The target is an anti-sigma factor antagonist from Clostridia.

Target sequence: MLSLSYTSEAQTTILKVAGELDLFTVPEFKAFYEKHKPVNGPVVFDLAGLEFMDSTGVGSLLAIWKDLSQNQQPFSVCNLNEDVYEVLDVMGVPDFLGEEHFKRSPF

Starting binder, a 76-residue minibinder: MSEEERKELVKLFSGGDEPTRKLMYEAFLKKNNGDKEKAKENAVKVFLKEVERYAKRTGDPELTKLFIDDFFDFIN

Every structure described here is a computer model, and every verdict on binding comes from scoring those modelled interfaces, not from an experiment.

The first candidate carries E50Y, in helix 3 of the binder, and is predicted to bind far more weakly than the starting design, which is the incumbent here. E50 hydrogen-bonds to the side chain and backbone of target S55, although it sits near the like charge of target D54. Y50 still packs on both residues but makes neither hydrogen bond, and binder R53 loses its salt bridge with target D22. The lost polar contacts probably outweigh the relief from like charge. The incumbent stays.

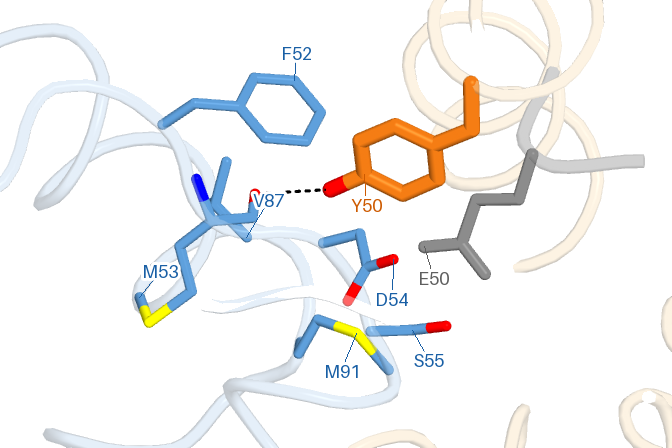
Close-up of E50Y, with the old side chain in gray, the new one in orange and target residues including D54, S55 and M91 in blue. In every panel, a dashed line is a polar contact in that particular model; the description keeps to bonds found in a majority of the models.

L23Y/E50H changes helix 2 and helix 3 together, and computed binding goes down sharply. In the incumbent, binder L23 packs on target L62, K66 and F96, while E50 holds S55. The model places neither new side chain with confidence, so the contacts cannot say how the loss divides between the two mutations. A larger, more polar tyrosine may suit the greasy site around L62 and F96 poorly. The starting design is still the incumbent.

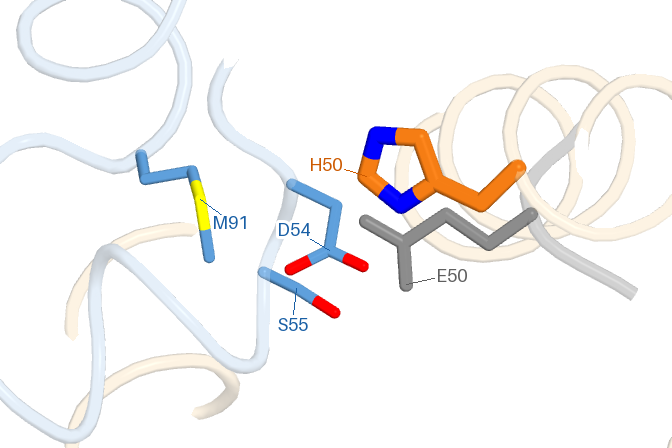
Close-up of E50H beside target residues D54, S55 and M91.

Y25F/K30V, both in helix 2, is a better predicted binder and becomes the new incumbent. Residue 25 has no steady target contact before or after. K30 hydrogen-bonds to the backbone of target D95 and packs on D95 and F96; V30 gives up the hydrogen bond but keeps the packing. Binder A27 now also touches target G92, and the backbone of F28 hydrogen-bonds with that of target M91. A nonpolar side chain plausibly suits F96, though the pair is not separated. Both mutations are carried forward.

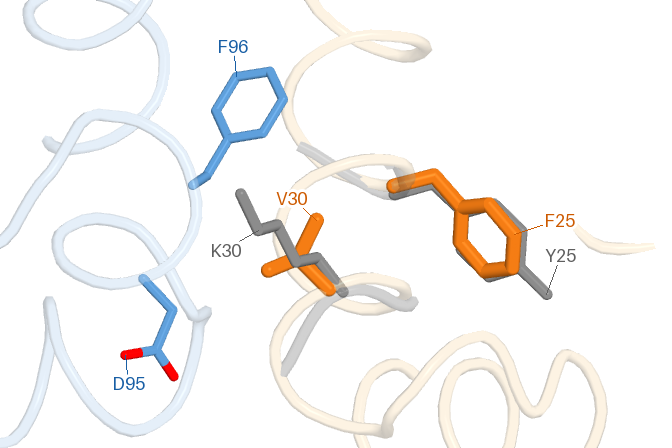
Close-up of K30V and Y25F with target residues D95 and F96.

A27I/T58Q, in helices 2 and 3, is computed to be strongly unfavorable. A27 packs on target G92 and F96, and I27 adds L62 to these. Q58 loses the contact that T58 makes with target F24. Elsewhere, the F28 backbone hydrogen bond to M91 disappears, as does V30's packing on D95. Extra bulk at 27 may disturb its surroundings, but T58Q could share the blame. The incumbent is unchanged.

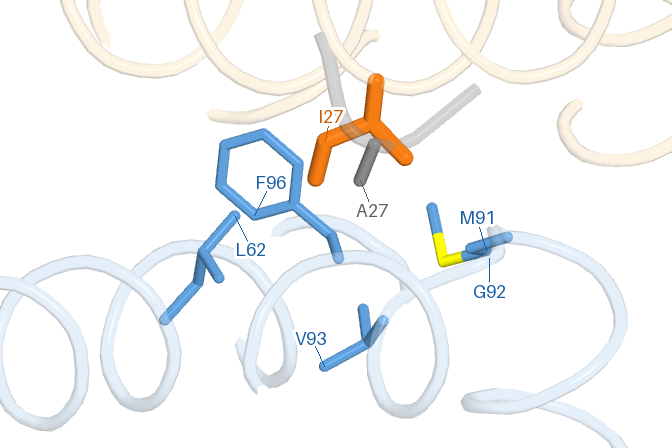
Close-up of A27I with target residues L62, M91, G92, V93 and F96.

M24F, in helix 2, is a poorer predicted binder. M24 packs on target S55 and G59; F24 of the binder keeps both and adds V58 and M91. On contacts alone this looks like a gain, so they do not explain the result. One possibility is that the rigid aromatic ring fits less easily than the flexible methionine. Methionine stays at 24.

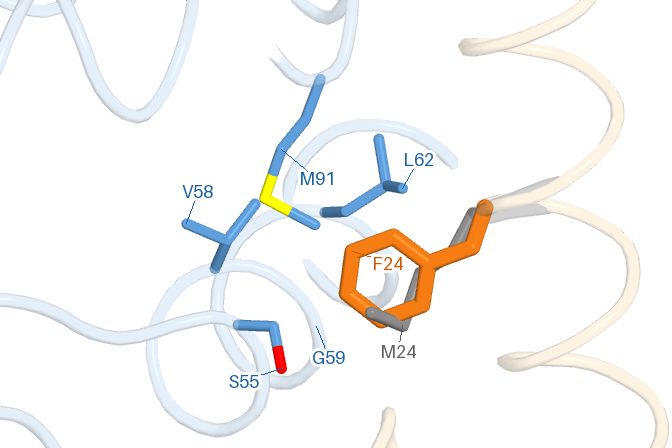
Close-up of M24F with target residues S55, V58, G59, L62 and M91.

E4K, in helix 1, is predicted to be tolerated, with binding about level with the incumbent. Neither the glutamate nor the lysine has a steady contact with the target, so reversing the charge here plausibly matters little. With no gain to keep, the mutation is not carried forward.

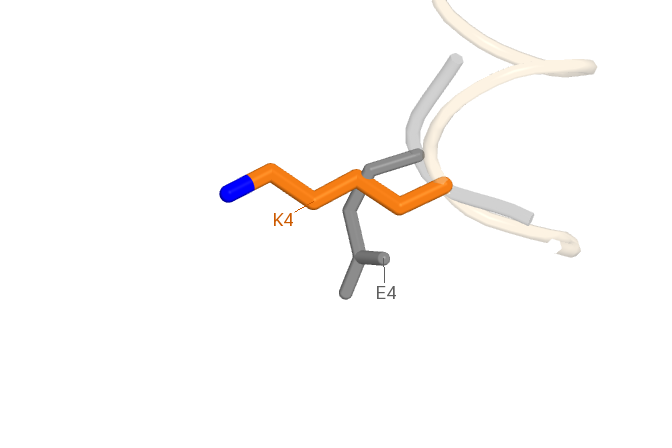
Close-up of E4K, where no target residue is close enough to be drawn.

E26G/K31I, both in helix 2, is predicted to be damaging. E26 packs on target F96, which G26 hardly reaches. K31 forms salt bridges with target D89 and D95 and packs on D89 and G92; I31 packs on G92 and D95 without any charge pairing. Losing a positive charge between two acids is a likely cost, although the glycine may contribute. The incumbent keeps E26 and K31.

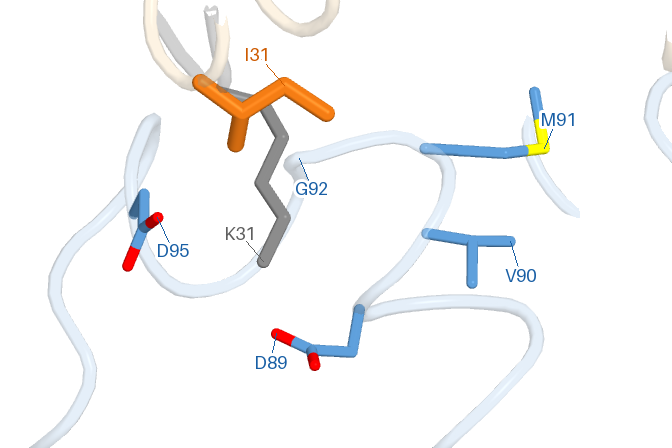
Close-up of K31I with target residues D89, V90, M91, G92 and D95.

L9K/A27V, in helices 1 and 2, is predicted to bind more weakly. L9 packs on target L23 and F24, whereas K9 keeps only F24. V27 reaches more of the target than A27 does, adding L62 and V93, yet the F28 backbone hydrogen bond and V30's contact with D95 are lost. A charged lysine is plausibly a poor partner for nonpolar L23, but the pair leaves each share open. Neither mutation is kept.

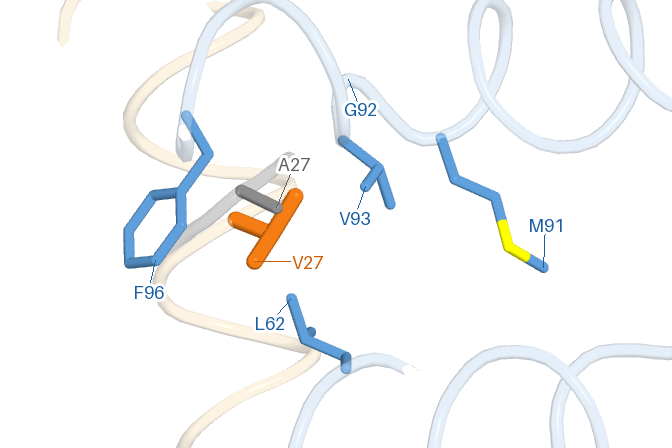
Close-up of A27V with target residues L62, M91, G92, V93 and F96.

E26S/E50D, in helices 2 and 3, leaves computed binding about where it was. S26 still packs on target F96. D50 keeps both hydrogen bonds to S55 and remains near D54, while no longer packing on S55. Binder Y54 gains a hydrogen bond to target T56, and V46 and F47 gain packing on M91 and S55. These additions bring no net predicted benefit, and the pair alone does not show why. The incumbent stands.

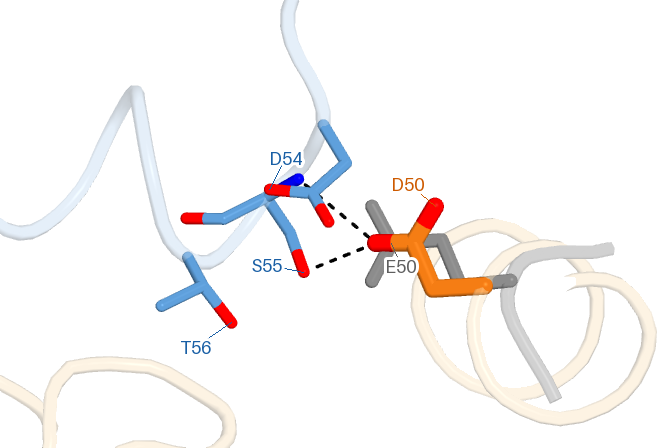
Close-up of E50D with target residues D54, S55 and T56.

E50D alone is predicted to be advantageous and replaces the incumbent. As in the preceding candidate, the aspartate keeps both hydrogen bonds to S55, Y54 bonds to T56 and V46 reaches M91. The shorter acid plausibly keeps the useful polarity with less bulk. Comparison with the pair also suggests that E26S cancels the gain, so glutamate appears preferable to serine at 26. D50 is carried forward.

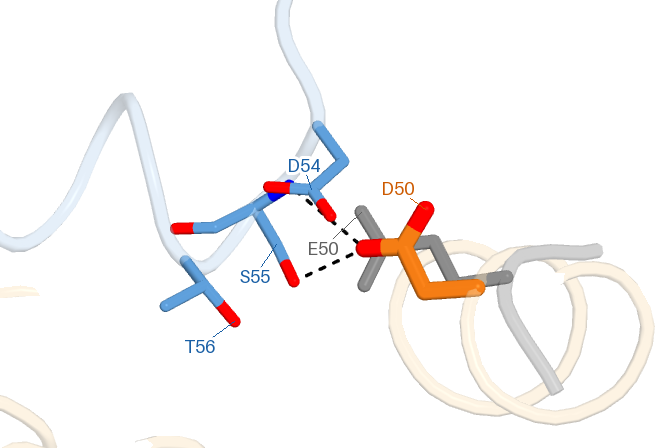
Close-up of E50D as a single mutation, with target residues D54, S55 and T56.

M24F/E26R, both in helix 2, is a poorer predicted binder than the new incumbent. The phenylalanine again broadens contact, packing on target V58, G59, L62 and M91. R26 still packs on F96 but now lies near the like charge of target K66, a plausible penalty. M24F is also unfavorable when tested alone, so the arginine need not be the only problem. Both positions revert.

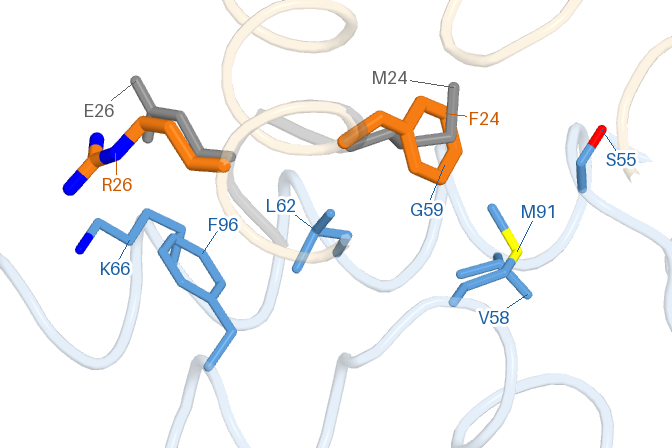
Close-up of M24F and E26R with target residues including V58, G59, L62, K66, M91 and F96.

Y54L/R57N, both in helix 3, is computed to be unfavorable. Y54 packs on target L23, F24 and D54 and hydrogen-bonds to D54 and T56; L54 retains only the packing on F24. R57 loses its salt bridge with target D22 and its contact with F24 when it becomes asparagine. Less polar bonding and less positive charge near an acid plausibly both hurt, but the pair cannot rank them. The incumbent holds.

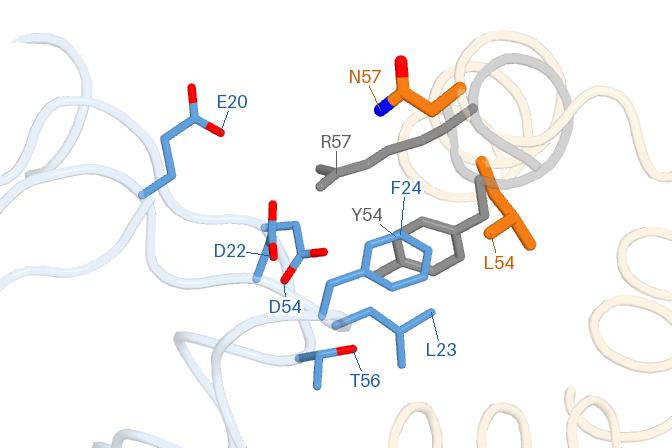
Close-up of Y54L and R57N with target residues E20, D22, L23, F24, D54 and T56.

Y54F tests the tyrosine hydroxyl on its own, and computed binding goes down. F54 still packs on target L23 and F24 but loses the hydrogen bonds to D54 and T56. D50 also loses its bond to the S55 backbone. The hydroxyl therefore seems useful in this setting, beyond what the ring provides. Tyrosine remains.

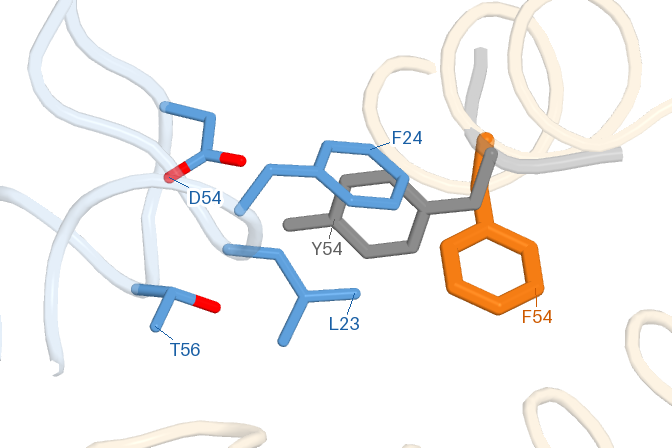
Close-up of Y54F with target residues L23, F24, D54 and T56.

L66F, in helix 4, is predicted to bind more weakly. Neither side chain has a steady contact with the target. Elsewhere, L9 loses its packing on target L23, while R57 gains a salt bridge with target E20 and the backbone of G15 a hydrogen bond to target K30. These mixed shifts do not explain the drop. L66 is retained.

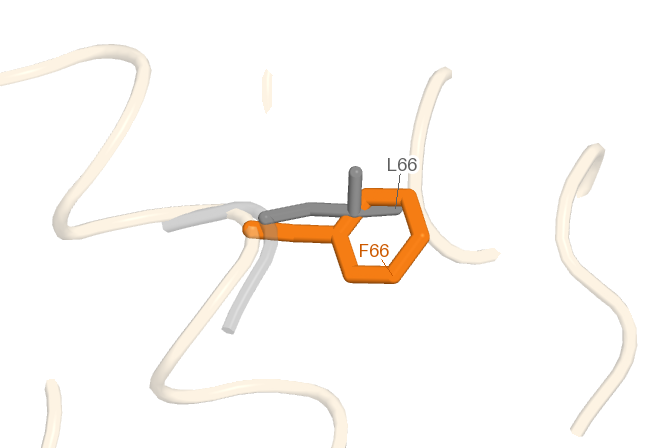
Close-up of L66F, where no target residue is close enough to be drawn.

L9I/A27G, in helices 1 and 2, is a better predicted binder and becomes the incumbent. I9 keeps the packing on target L23, while G27 only grazes M91, G92 and F96. Binder L12 and F13 now pack on L23, and the F13 backbone hydrogen-bonds to S55; R53 gives up a salt bridge with target E20. Less bulk at 27 may ease crowding there, though the gain cannot be assigned to either mutation. Both are carried forward.

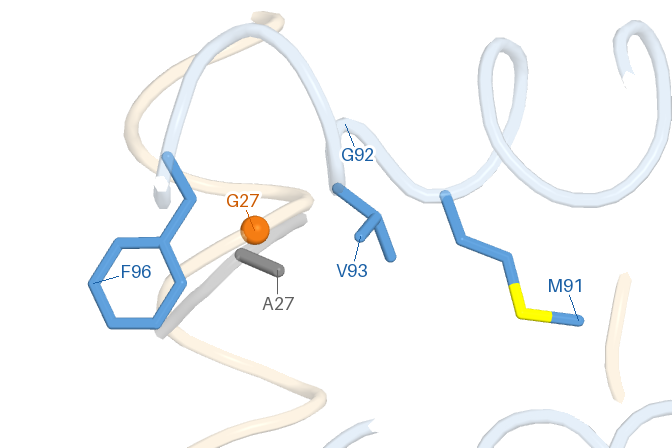
Close-up of A27G with target residues M91, G92, V93 and F96.

E26L/K31R, both in helix 2, is predicted to be damaging. L26 still packs on target F96. R31 keeps the salt bridge with D89 and adds packing on V90, but loses the salt bridge with D95. The F13 contacts with L23 and S55 also vanish. Lysine's ability to pair with both acids may matter, although the leucine is not ruled out. The incumbent stays.

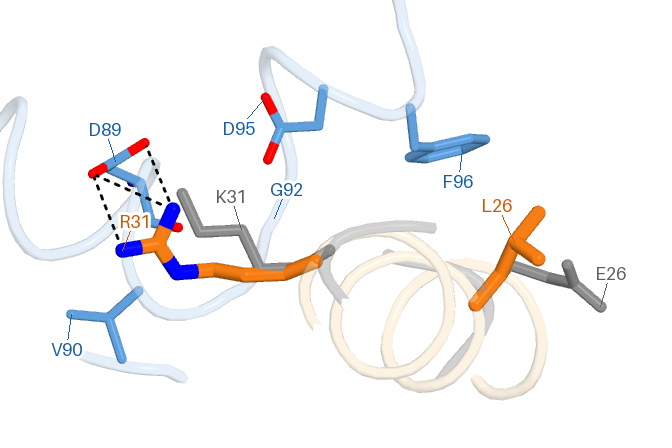
Close-up of K31R and E26L with target residues D89, V90, G92, D95 and F96.

F67M, in helix 4, is predicted to bind far more weakly. F67 has no steady target contact in the incumbent, and M67 only brushes target L23. Meanwhile L12 and F13 lose their packing on L23, and the F13 backbone loses its hydrogen bond to S55. Those losses accompany the drop, but the direct contacts at 67 do not explain its size. Phenylalanine stays.

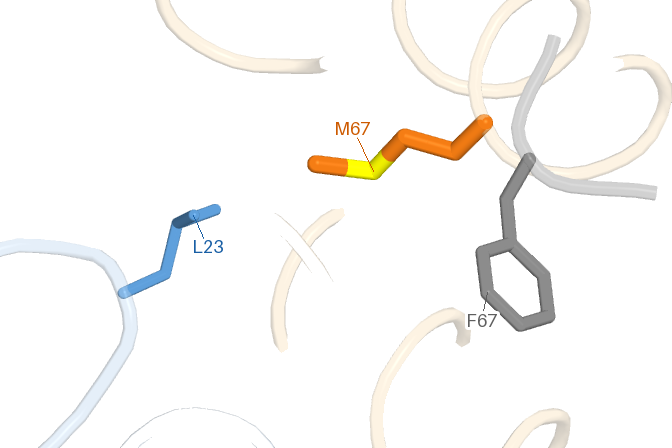
Close-up of F67M near target residue L23, with the old binder laid onto the new pose.

The best design overall is thus the starting sequence with L9I, Y25F, A27G, K30V and E50D. It is predicted to bind far more tightly than the start, and its modelled interface is confident.

Final binder sequence: MSEEERKEIVKLFSGGDEPTRKLMFEGFLVKNNGDKEKAKENAVKVFLKDVERYAKRTGDPELTKLFIDDFFDFIN

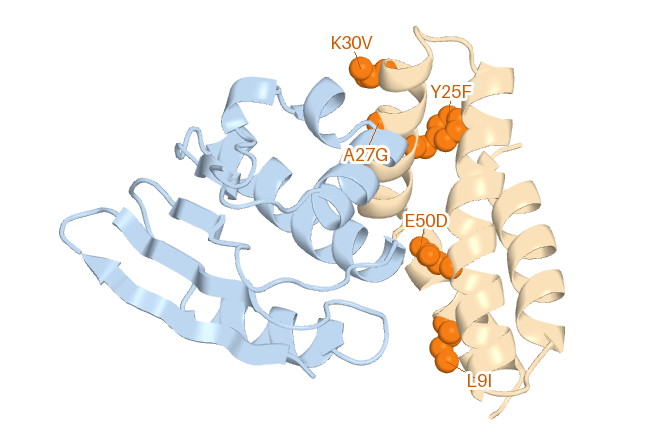
The whole final complex, with the target in pale blue, the binder in pale orange and the side chains that differ from the start as orange spheres.

Taken together, the predictions favor a binder that combines nonpolar packing with a few well-placed polar groups. Around target L62, G92 and F96, they favor leucine at 23, methionine at 24 and a very small residue at 27; valine and isoleucine at 27 appear only in losing pairs, and glycine only in a winning one. Valine at 30 suits F96, again within a pair. Glutamate is the safest choice at 26, since no replacement tried there helps.

Near target D89 and D95, lysine at 31 is favored over isoleucine or arginine, with the caution that residue 26 changes each time. At 50, a short acid that hydrogen-bonds to S55 is the clearest preference, and tyrosine is best avoided. Against target L23 and F24, the predictions favor a nonpolar residue at 9 and tyrosine at 54. The tyrosine hydroxyl helps when tested, although the final model shows only its packing. R57 packs on F24 and is worth keeping, though it is tested only alongside Y54L. Away from the interface, position 4 looks permissive, but L66 and F67 do not, so a lack of target contact is no guarantee that a residue is free to change.